# Fitting a nanobody to the strand face of a Holliday junction resolvase

The binder covers a face of the target built mostly from β-strands, where hydrophobic side chains sit among many acidic and basic ones. The target is a Holliday junction resolvase from Lactobacillaceae, an enzyme of the family that cuts four-way DNA junctions. The structures and the outcomes here all come from computation; no experiment has yet checked any of them.

Target sequence: MFSFDIEPLAQARPRIAPRPYPHIYDPNNVKKYKEELHSLAVQKMKESGLKLFDGALFIKISFYRPIQKSVSKKEHARRSIGHVLPVKKPDLDNYIKSTLDALNGAIWTDDAIIVDMFTRKRYSEQPRIDVEVLEIG

On this face, F58, K60, Y64, D116, F118 and R120 lie on strands, as do D130, E132, L134 and I136. Oily patches and charges of both signs are therefore close neighbors, and a binder has to satisfy both.

The binder is a nanobody, a single antibody domain that reaches its target mainly through three loops, CDR1 to CDR3. Residues are numbered sequentially along each chain.

Starting nanobody: QVQLAETGGGLVQPGGARTLSCAASESIKNFLFMGWYRQAPGKPRELVAEIMRDGSQEYGDSLKGRFTISRDNAANTVNLQMNNLAPEDTALYYCNAFVRRDGPLNQYWGQGTQVTVSS

The model does not settle on one way of docking this starting design, so its contacts cannot be read residue by residue. It serves as the first baseline.

## L32E/F33D

Both substitutions fall in CDR1 and replace neighboring hydrophobic residues, L32 and F33, with acids. What the old pair touches is unclear, because the baseline has no dependable pose.

With L32E/F33D, the binder may well bind the target less avidly, by prediction, and the baseline stays. The new acids have no reliable placement either. A likely reason is the loss of two hydrophobic side chains at once, though the pair cannot be separated.

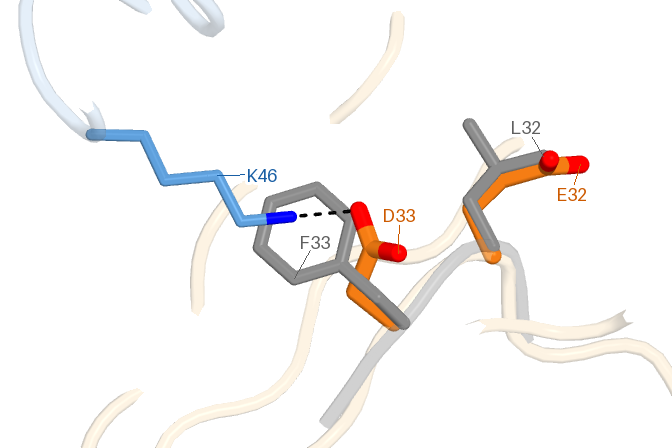
Close-up of L32E/F33D with the old side chains in gray, the new ones in orange and the target's K46 in blue, the old binder being laid onto the new pose. These views use one predicted model apiece and draw its polar contacts as dashes; the discussion ignores those that don't recur across predictions.

## S56I

S56, a small polar residue in CDR2, becomes a branched hydrophobic one. Its contacts in the baseline are not resolved.

The predicted annotation for S56I is affinity-reducing, so the baseline is kept. The isoleucine's position is equally uncertain. Extra bulk or lost polarity could be to blame, but no contact shows which.

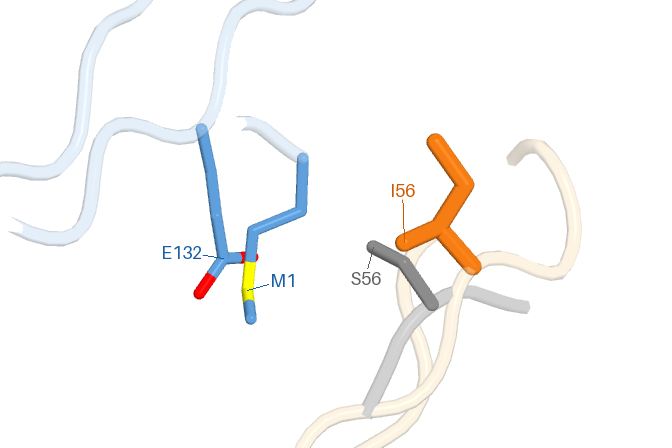
Close-up of S56I, with the target's M1 and E132.

## F33L/R100S

This mutant changes two loops. In CDR1, F33L swaps an aromatic ring for a smaller aliphatic side chain; in CDR3, R100S removes a positive charge. Neither old residue has a trustworthy contact.

Next to the baseline, the F33L/R100S mutant is predicted to bind the target worse, and it is set aside. The new residues remain unplaced. The lost ring and the lost charge are both plausible causes, and the result does not divide the blame.

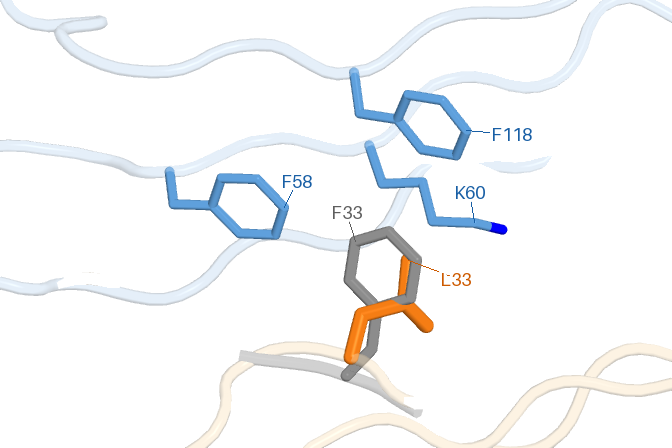
Close-up of F33L, with the target's F58, K60 and F118.

## D54E/F98W

D54E, in CDR2, keeps the negative charge on a longer side chain. F98W, in CDR3, exchanges one aromatic residue for a larger one. The baseline still offers no firm contacts for either position.

The predicted grip of the D54E/F98W mutant on the target loosens, and the baseline is unchanged. With no dependable pose afterwards, the contacts do not explain the result.

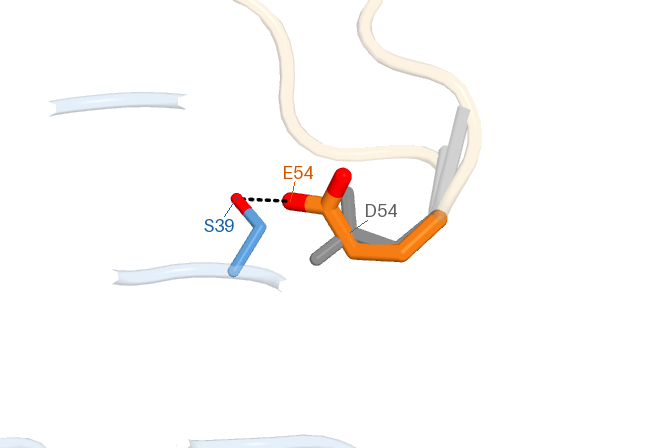
Close-up of D54E, with the target's S39, the old binder being laid onto the new pose.

## M52K/S56K

Two CDR2 residues, the hydrophobic M52 and the small polar S56, both become lysine. Where either one sits against the target is still unknown.

With M52K/S56K, the binder may well bind the target less avidly, the model suggests, and the baseline carries on. The lysines are not confidently placed. Two long, charged side chains probably suit this part of the loop poorly, but which one matters more is open.

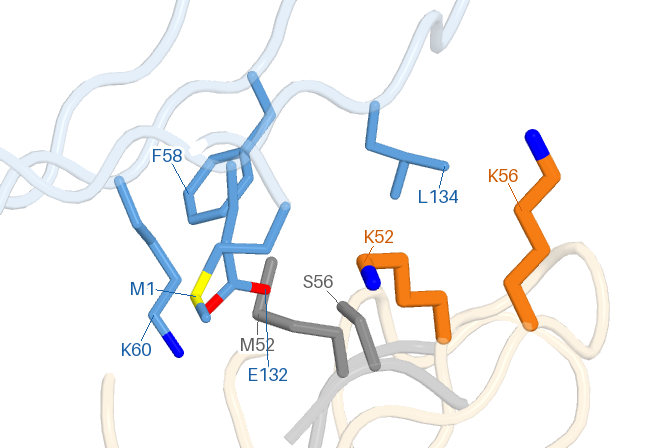
Close-up of M52K/S56K, with the target's M1, F58, K60, E132 and L134.

## L32H/E50N

In CDR1, L32H trades an aliphatic side chain for a polar ring. In CDR2, E50N takes away a negative charge. Neither original residue can be assigned a partner.

The predicted annotation for L32H/E50N is affinity-reducing, and the baseline remains. No settled interface appears, so the model gives no contact-level reason.

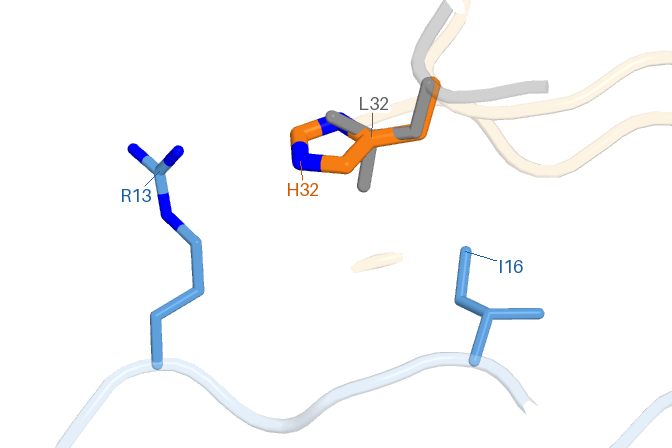
Close-up of L32H, with the target's R13 and I16.

## D54N

D54 is revisited alone, its acid exchanged for the neutral amide of nearly the same size. As before, the aspartate's contacts are undefined.

Next to the baseline, the D54N mutant is predicted to bind the target better, and it becomes the new baseline. N54 now has a confident position, against the target's L134. Removing a negative charge probably helps on a strand face that carries several acids of its own.

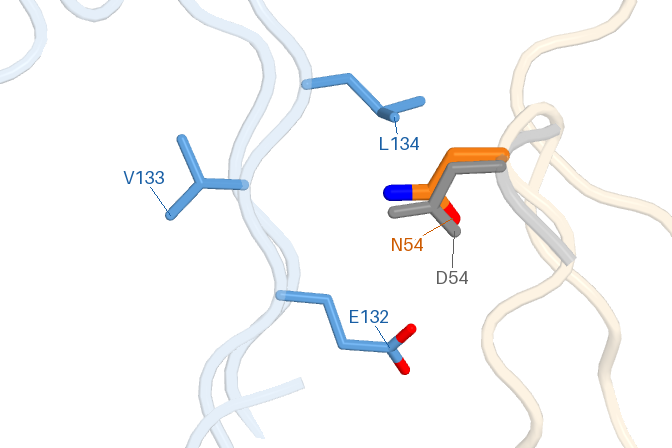
Close-up of D54N, with the target's E132, V133 and L134.

## S56F/R100M

With a settled pose, the old contacts can be read. S56 hydrogen-bonds to the target's E132, while R100 forms a salt bridge with D116 and lies against I136. S56F brings in a large aromatic ring, and R100M replaces the charge with a neutral, flexible side chain.

The predicted grip of the S56F/R100M mutant on the target loosens greatly, so the baseline stays. The confident pose disappears altogether. Losing the positive charge opposite D116 is a likely contributor, but S56F may share the blame.

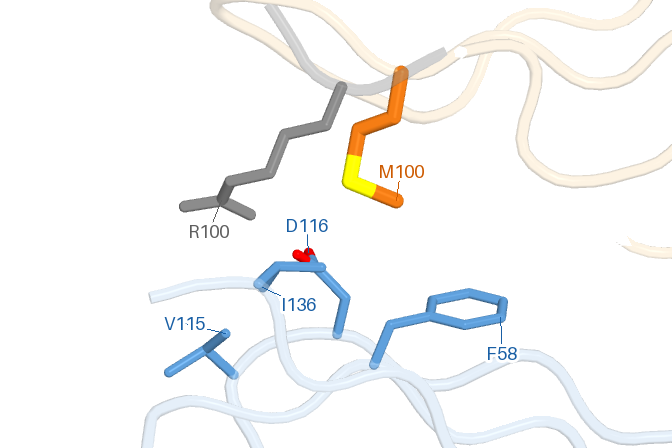
Close-up of R100M, with the target's F58, V115, D116 and I136.

## E58L/R100K

E58, in CDR2, forms salt bridges with the target's K60 and R120 and hydrogen bonds with S62 and Y64, yet it also lies near the like-charged D130 and E132. E58L makes it hydrophobic. R100K keeps the positive charge that faces D116.

With E58L/R100K, the binder may well bind the target more avidly, according to the prediction, and this mutant is carried forward. L58 rests against D130, and K100 keeps both the salt bridge with D116 and the contact with I136. The binder's P44 loses its contact with L85. Relief from the nearby acids may outweigh the bonds E58 gives up, although the pair leaves each substitution's share unknown.

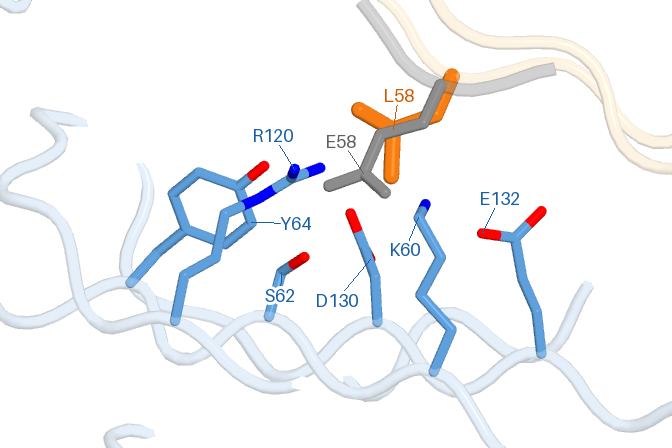
Close-up of E58L, with the target's K60, S62, Y64, R120, D130 and E132.

## N54M

N54 now lies against the target's L134. N54M keeps the side chain neutral but makes it longer and hydrophobic.

The predicted annotation for N54M is affinity-reducing, and asparagine is retained. M54 still touches L134, so the listed contacts do not account for the drop. The lost polarity is a possible reason.

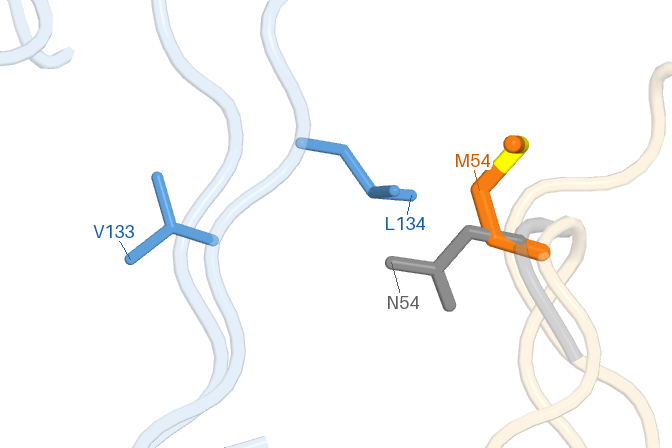
Close-up of N54M, with the target's V133 and L134.

## M52L/L58V

M52 lies across the target's F58, K60, E132 and L134, and L58 rests against D130. Both substitutions stay hydrophobic: M52L changes the side chain's shape, and L58V shortens it.

Next to the baseline, the M52L/L58V mutant is predicted to bind the target worse, and it is not kept. L52 holds on to E132 and L134 only, while V58 merely grazes M1, K60 and E132. The thinner contact probably explains the loss, with no way to split it between the two positions.

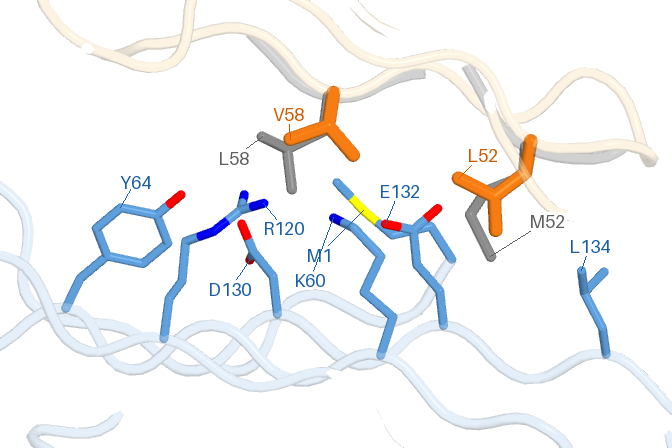
Close-up of M52L/L58V, with the target's M1, K60, Y64, R120, D130, E132 and L134.

## R53M

R53, in CDR2, hydrogen-bonds through its side chain to the backbone of the target's E135. R53M removes both its charge and its hydrogen-bonding ability.

The predicted grip of the R53M mutant on the target loosens, and R53 stays in the baseline. M53 touches L134 instead, and L58 loses its contact with D130. The new hydrophobic contact probably does not repay the lost hydrogen bond.

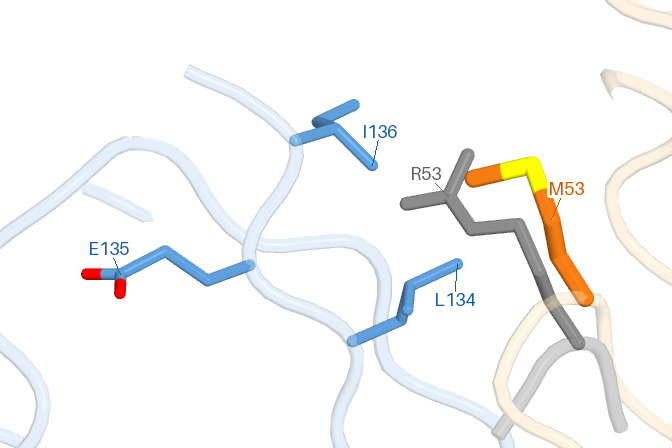
Close-up of R53M, with the target's L134, E135 and I136.

## L32M

L32, in CDR1, lies against the target's F58. L32M substitutes a hydrophobic side chain that is more flexible.

With L32M, the binder may well bind the target just as before, in the model's estimate, and the baseline is left as it is. M32 keeps the contact with F58, although K100 loses its contact with I136. One hydrophobic side chain seems to stand in for the other here.

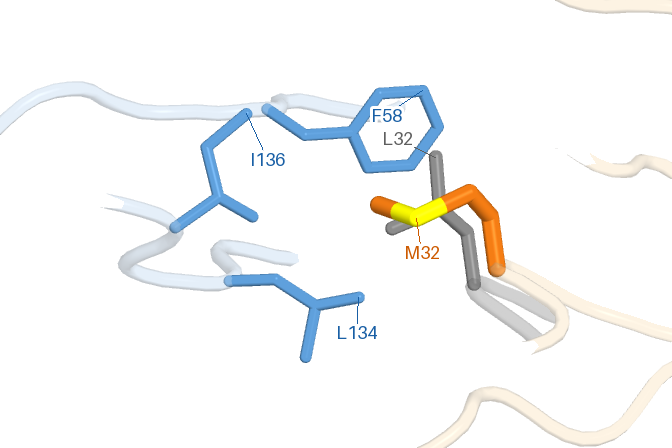
Close-up of L32M, with the target's F58, L134 and I136.

## L32Y

The same leucine, with its single contact to the target's F58, is now replaced by an aromatic residue that also carries a hydroxyl group.

The predicted annotation for L32Y is affinity-enhancing, and this mutant becomes the baseline. Y32 spreads over F58, D116, L134 and I136 and hydrogen-bonds to D116. R53 gains contact with L134, while K100 loses I136. A larger side chain that is both aromatic and polar probably suits this mixed patch better than leucine.

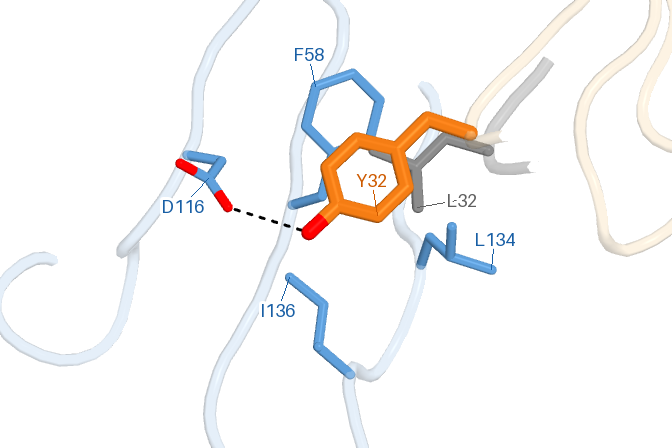
Close-up of L32Y, with the target's F58, D116, L134 and I136.

## Y32K/F33G

Y32 has the contacts just described, and its neighbor F33 lies against the target's F58, K60 and F118. Y32K replaces one ring with a flexible positive charge; F33G removes the other side chain entirely.

Next to the baseline, the Y32K/F33G mutant is predicted to bind the target far worse, and it is dropped. Neither new residue has a dependable position. Losing two aromatic side chains together is the likely cause, and their separate effects are not known.

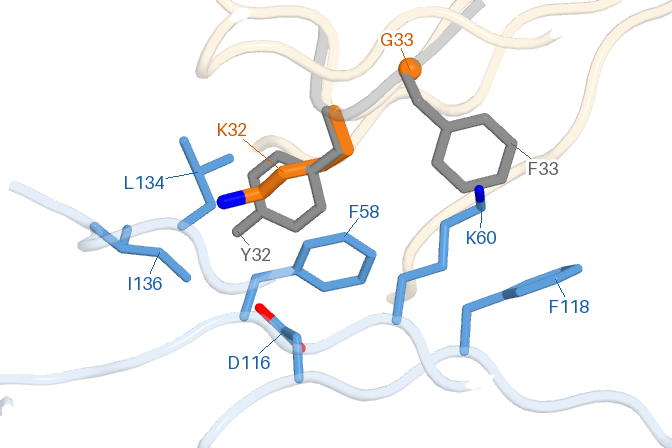
Close-up of Y32K/F33G, with the target's F58, K60, D116, F118, L134 and I136, the mutant being laid onto the earlier design's pose.

## S56T

S56 hydrogen-bonds to the target's E132. S56T retains a hydroxyl group and adds a methyl group.

The predicted grip of the S56T mutant on the target loosens, so serine stays. T56 touches M1 and E132, but the hydrogen bond is gone, and both Y32 and R53 lose contact with L134. Even this small gain in bulk may be too much here.

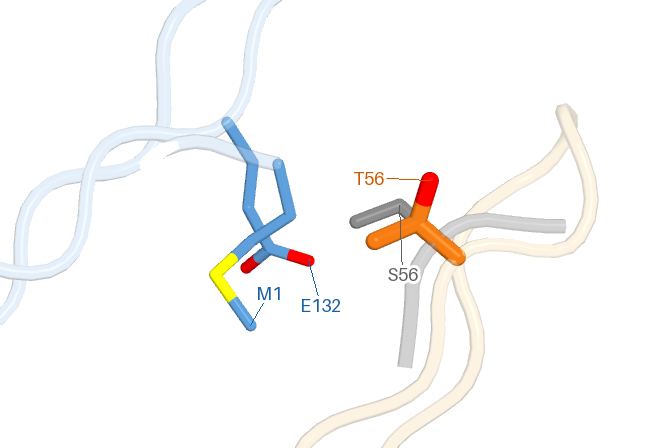
Close-up of S56T, with the target's M1 and E132.

## E50Q/F98N

E50, in CDR2, forms salt bridges with the target's K60 and R120. F98, in CDR3, lies against F118. E50Q removes the charge at similar size, and F98N replaces an aromatic ring with a small polar side chain.

With E50Q/F98N, the binder may well bind the target far less avidly, the prediction says, and the baseline holds. The confident pose is lost. The missing charge and the missing ring are both reasonable causes, but they are not tested apart.

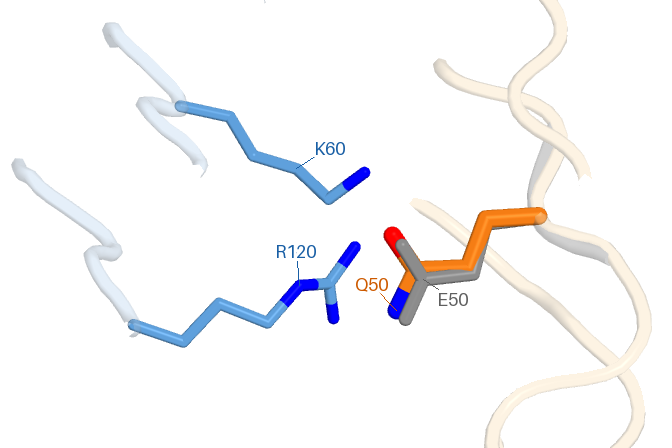
Close-up of E50Q, with the target's K60 and R120.

## N30G/P104E

N30, in CDR1, and P104, in CDR3, have no steady contact with the target. N30G removes a side chain, and P104E introduces a negative charge.

The predicted annotation for N30G/P104E is affinity-enhancing, and the mutant replaces the baseline. G30 and E104 make no steady contact either, so the contacts do not explain the gain.

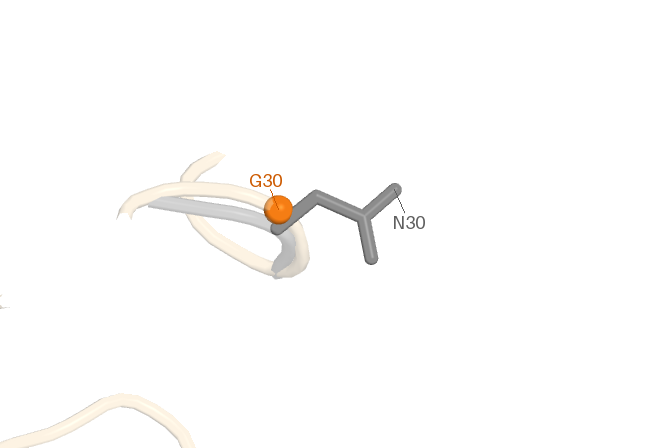
Close-up of N30G, with no target residue near enough to be drawn.

## The best design

The N30G/P104E mutant is the best design of the run, combining those two substitutions with L32Y, D54N, E58L and R100K. It is predicted to bind far better than the starting nanobody, and its modelled pose is confident.

Final nanobody: QVQLAETGGGLVQPGGARTLSCAASESIKGFYFMGWYRQAPGKPRELVAEIMRNGSQLYGDSLKGRFTISRDNAANTVNLQMNNLAPEDTALYYCNAFVKRDGELNQYWGQGTQVTVSS

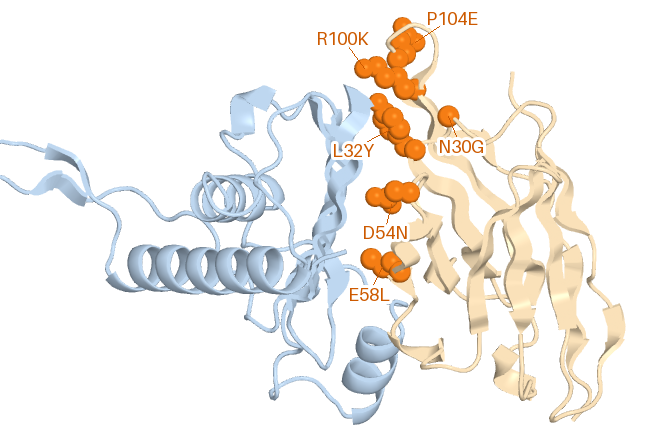
The whole final complex, with the target in pale blue, the binder in pale orange and the side chains that differ from the start as orange spheres.

## What this target wants from a binder

The predictions favor aromatic side chains from CDR1 and CDR3 over the target's F58 and F118. At position 32, tyrosine does best, leucine and methionine are equivalent, and charged or histidine replacements lose, though only in pairs. Phenylalanine is the best residue tried at 33 and 98, again judged only from paired changes.

Charges should match their partners. An acid at 50 faces K60 and R120, and a base at 100 faces D116; every mutant that neutralizes either one is predicted to be worse, always alongside a second change.

CDR2 needs finer fitting. Position 54 favors asparagine over aspartate or methionine, and 56 favors a small serine that can bond to E132, with isoleucine and threonine both losing on their own. Arginine at 53 is preferred to methionine. Methionine at 52 and leucine at 58 look best so far, on paired evidence.

What to avoid, then, is bulk at 56, an acid at 54, and the loss of the aromatic side chains or of the charges at 50 and 100. The benefit of N30G/P104E is a reminder that a predicted gain can come without any visible contact to explain it.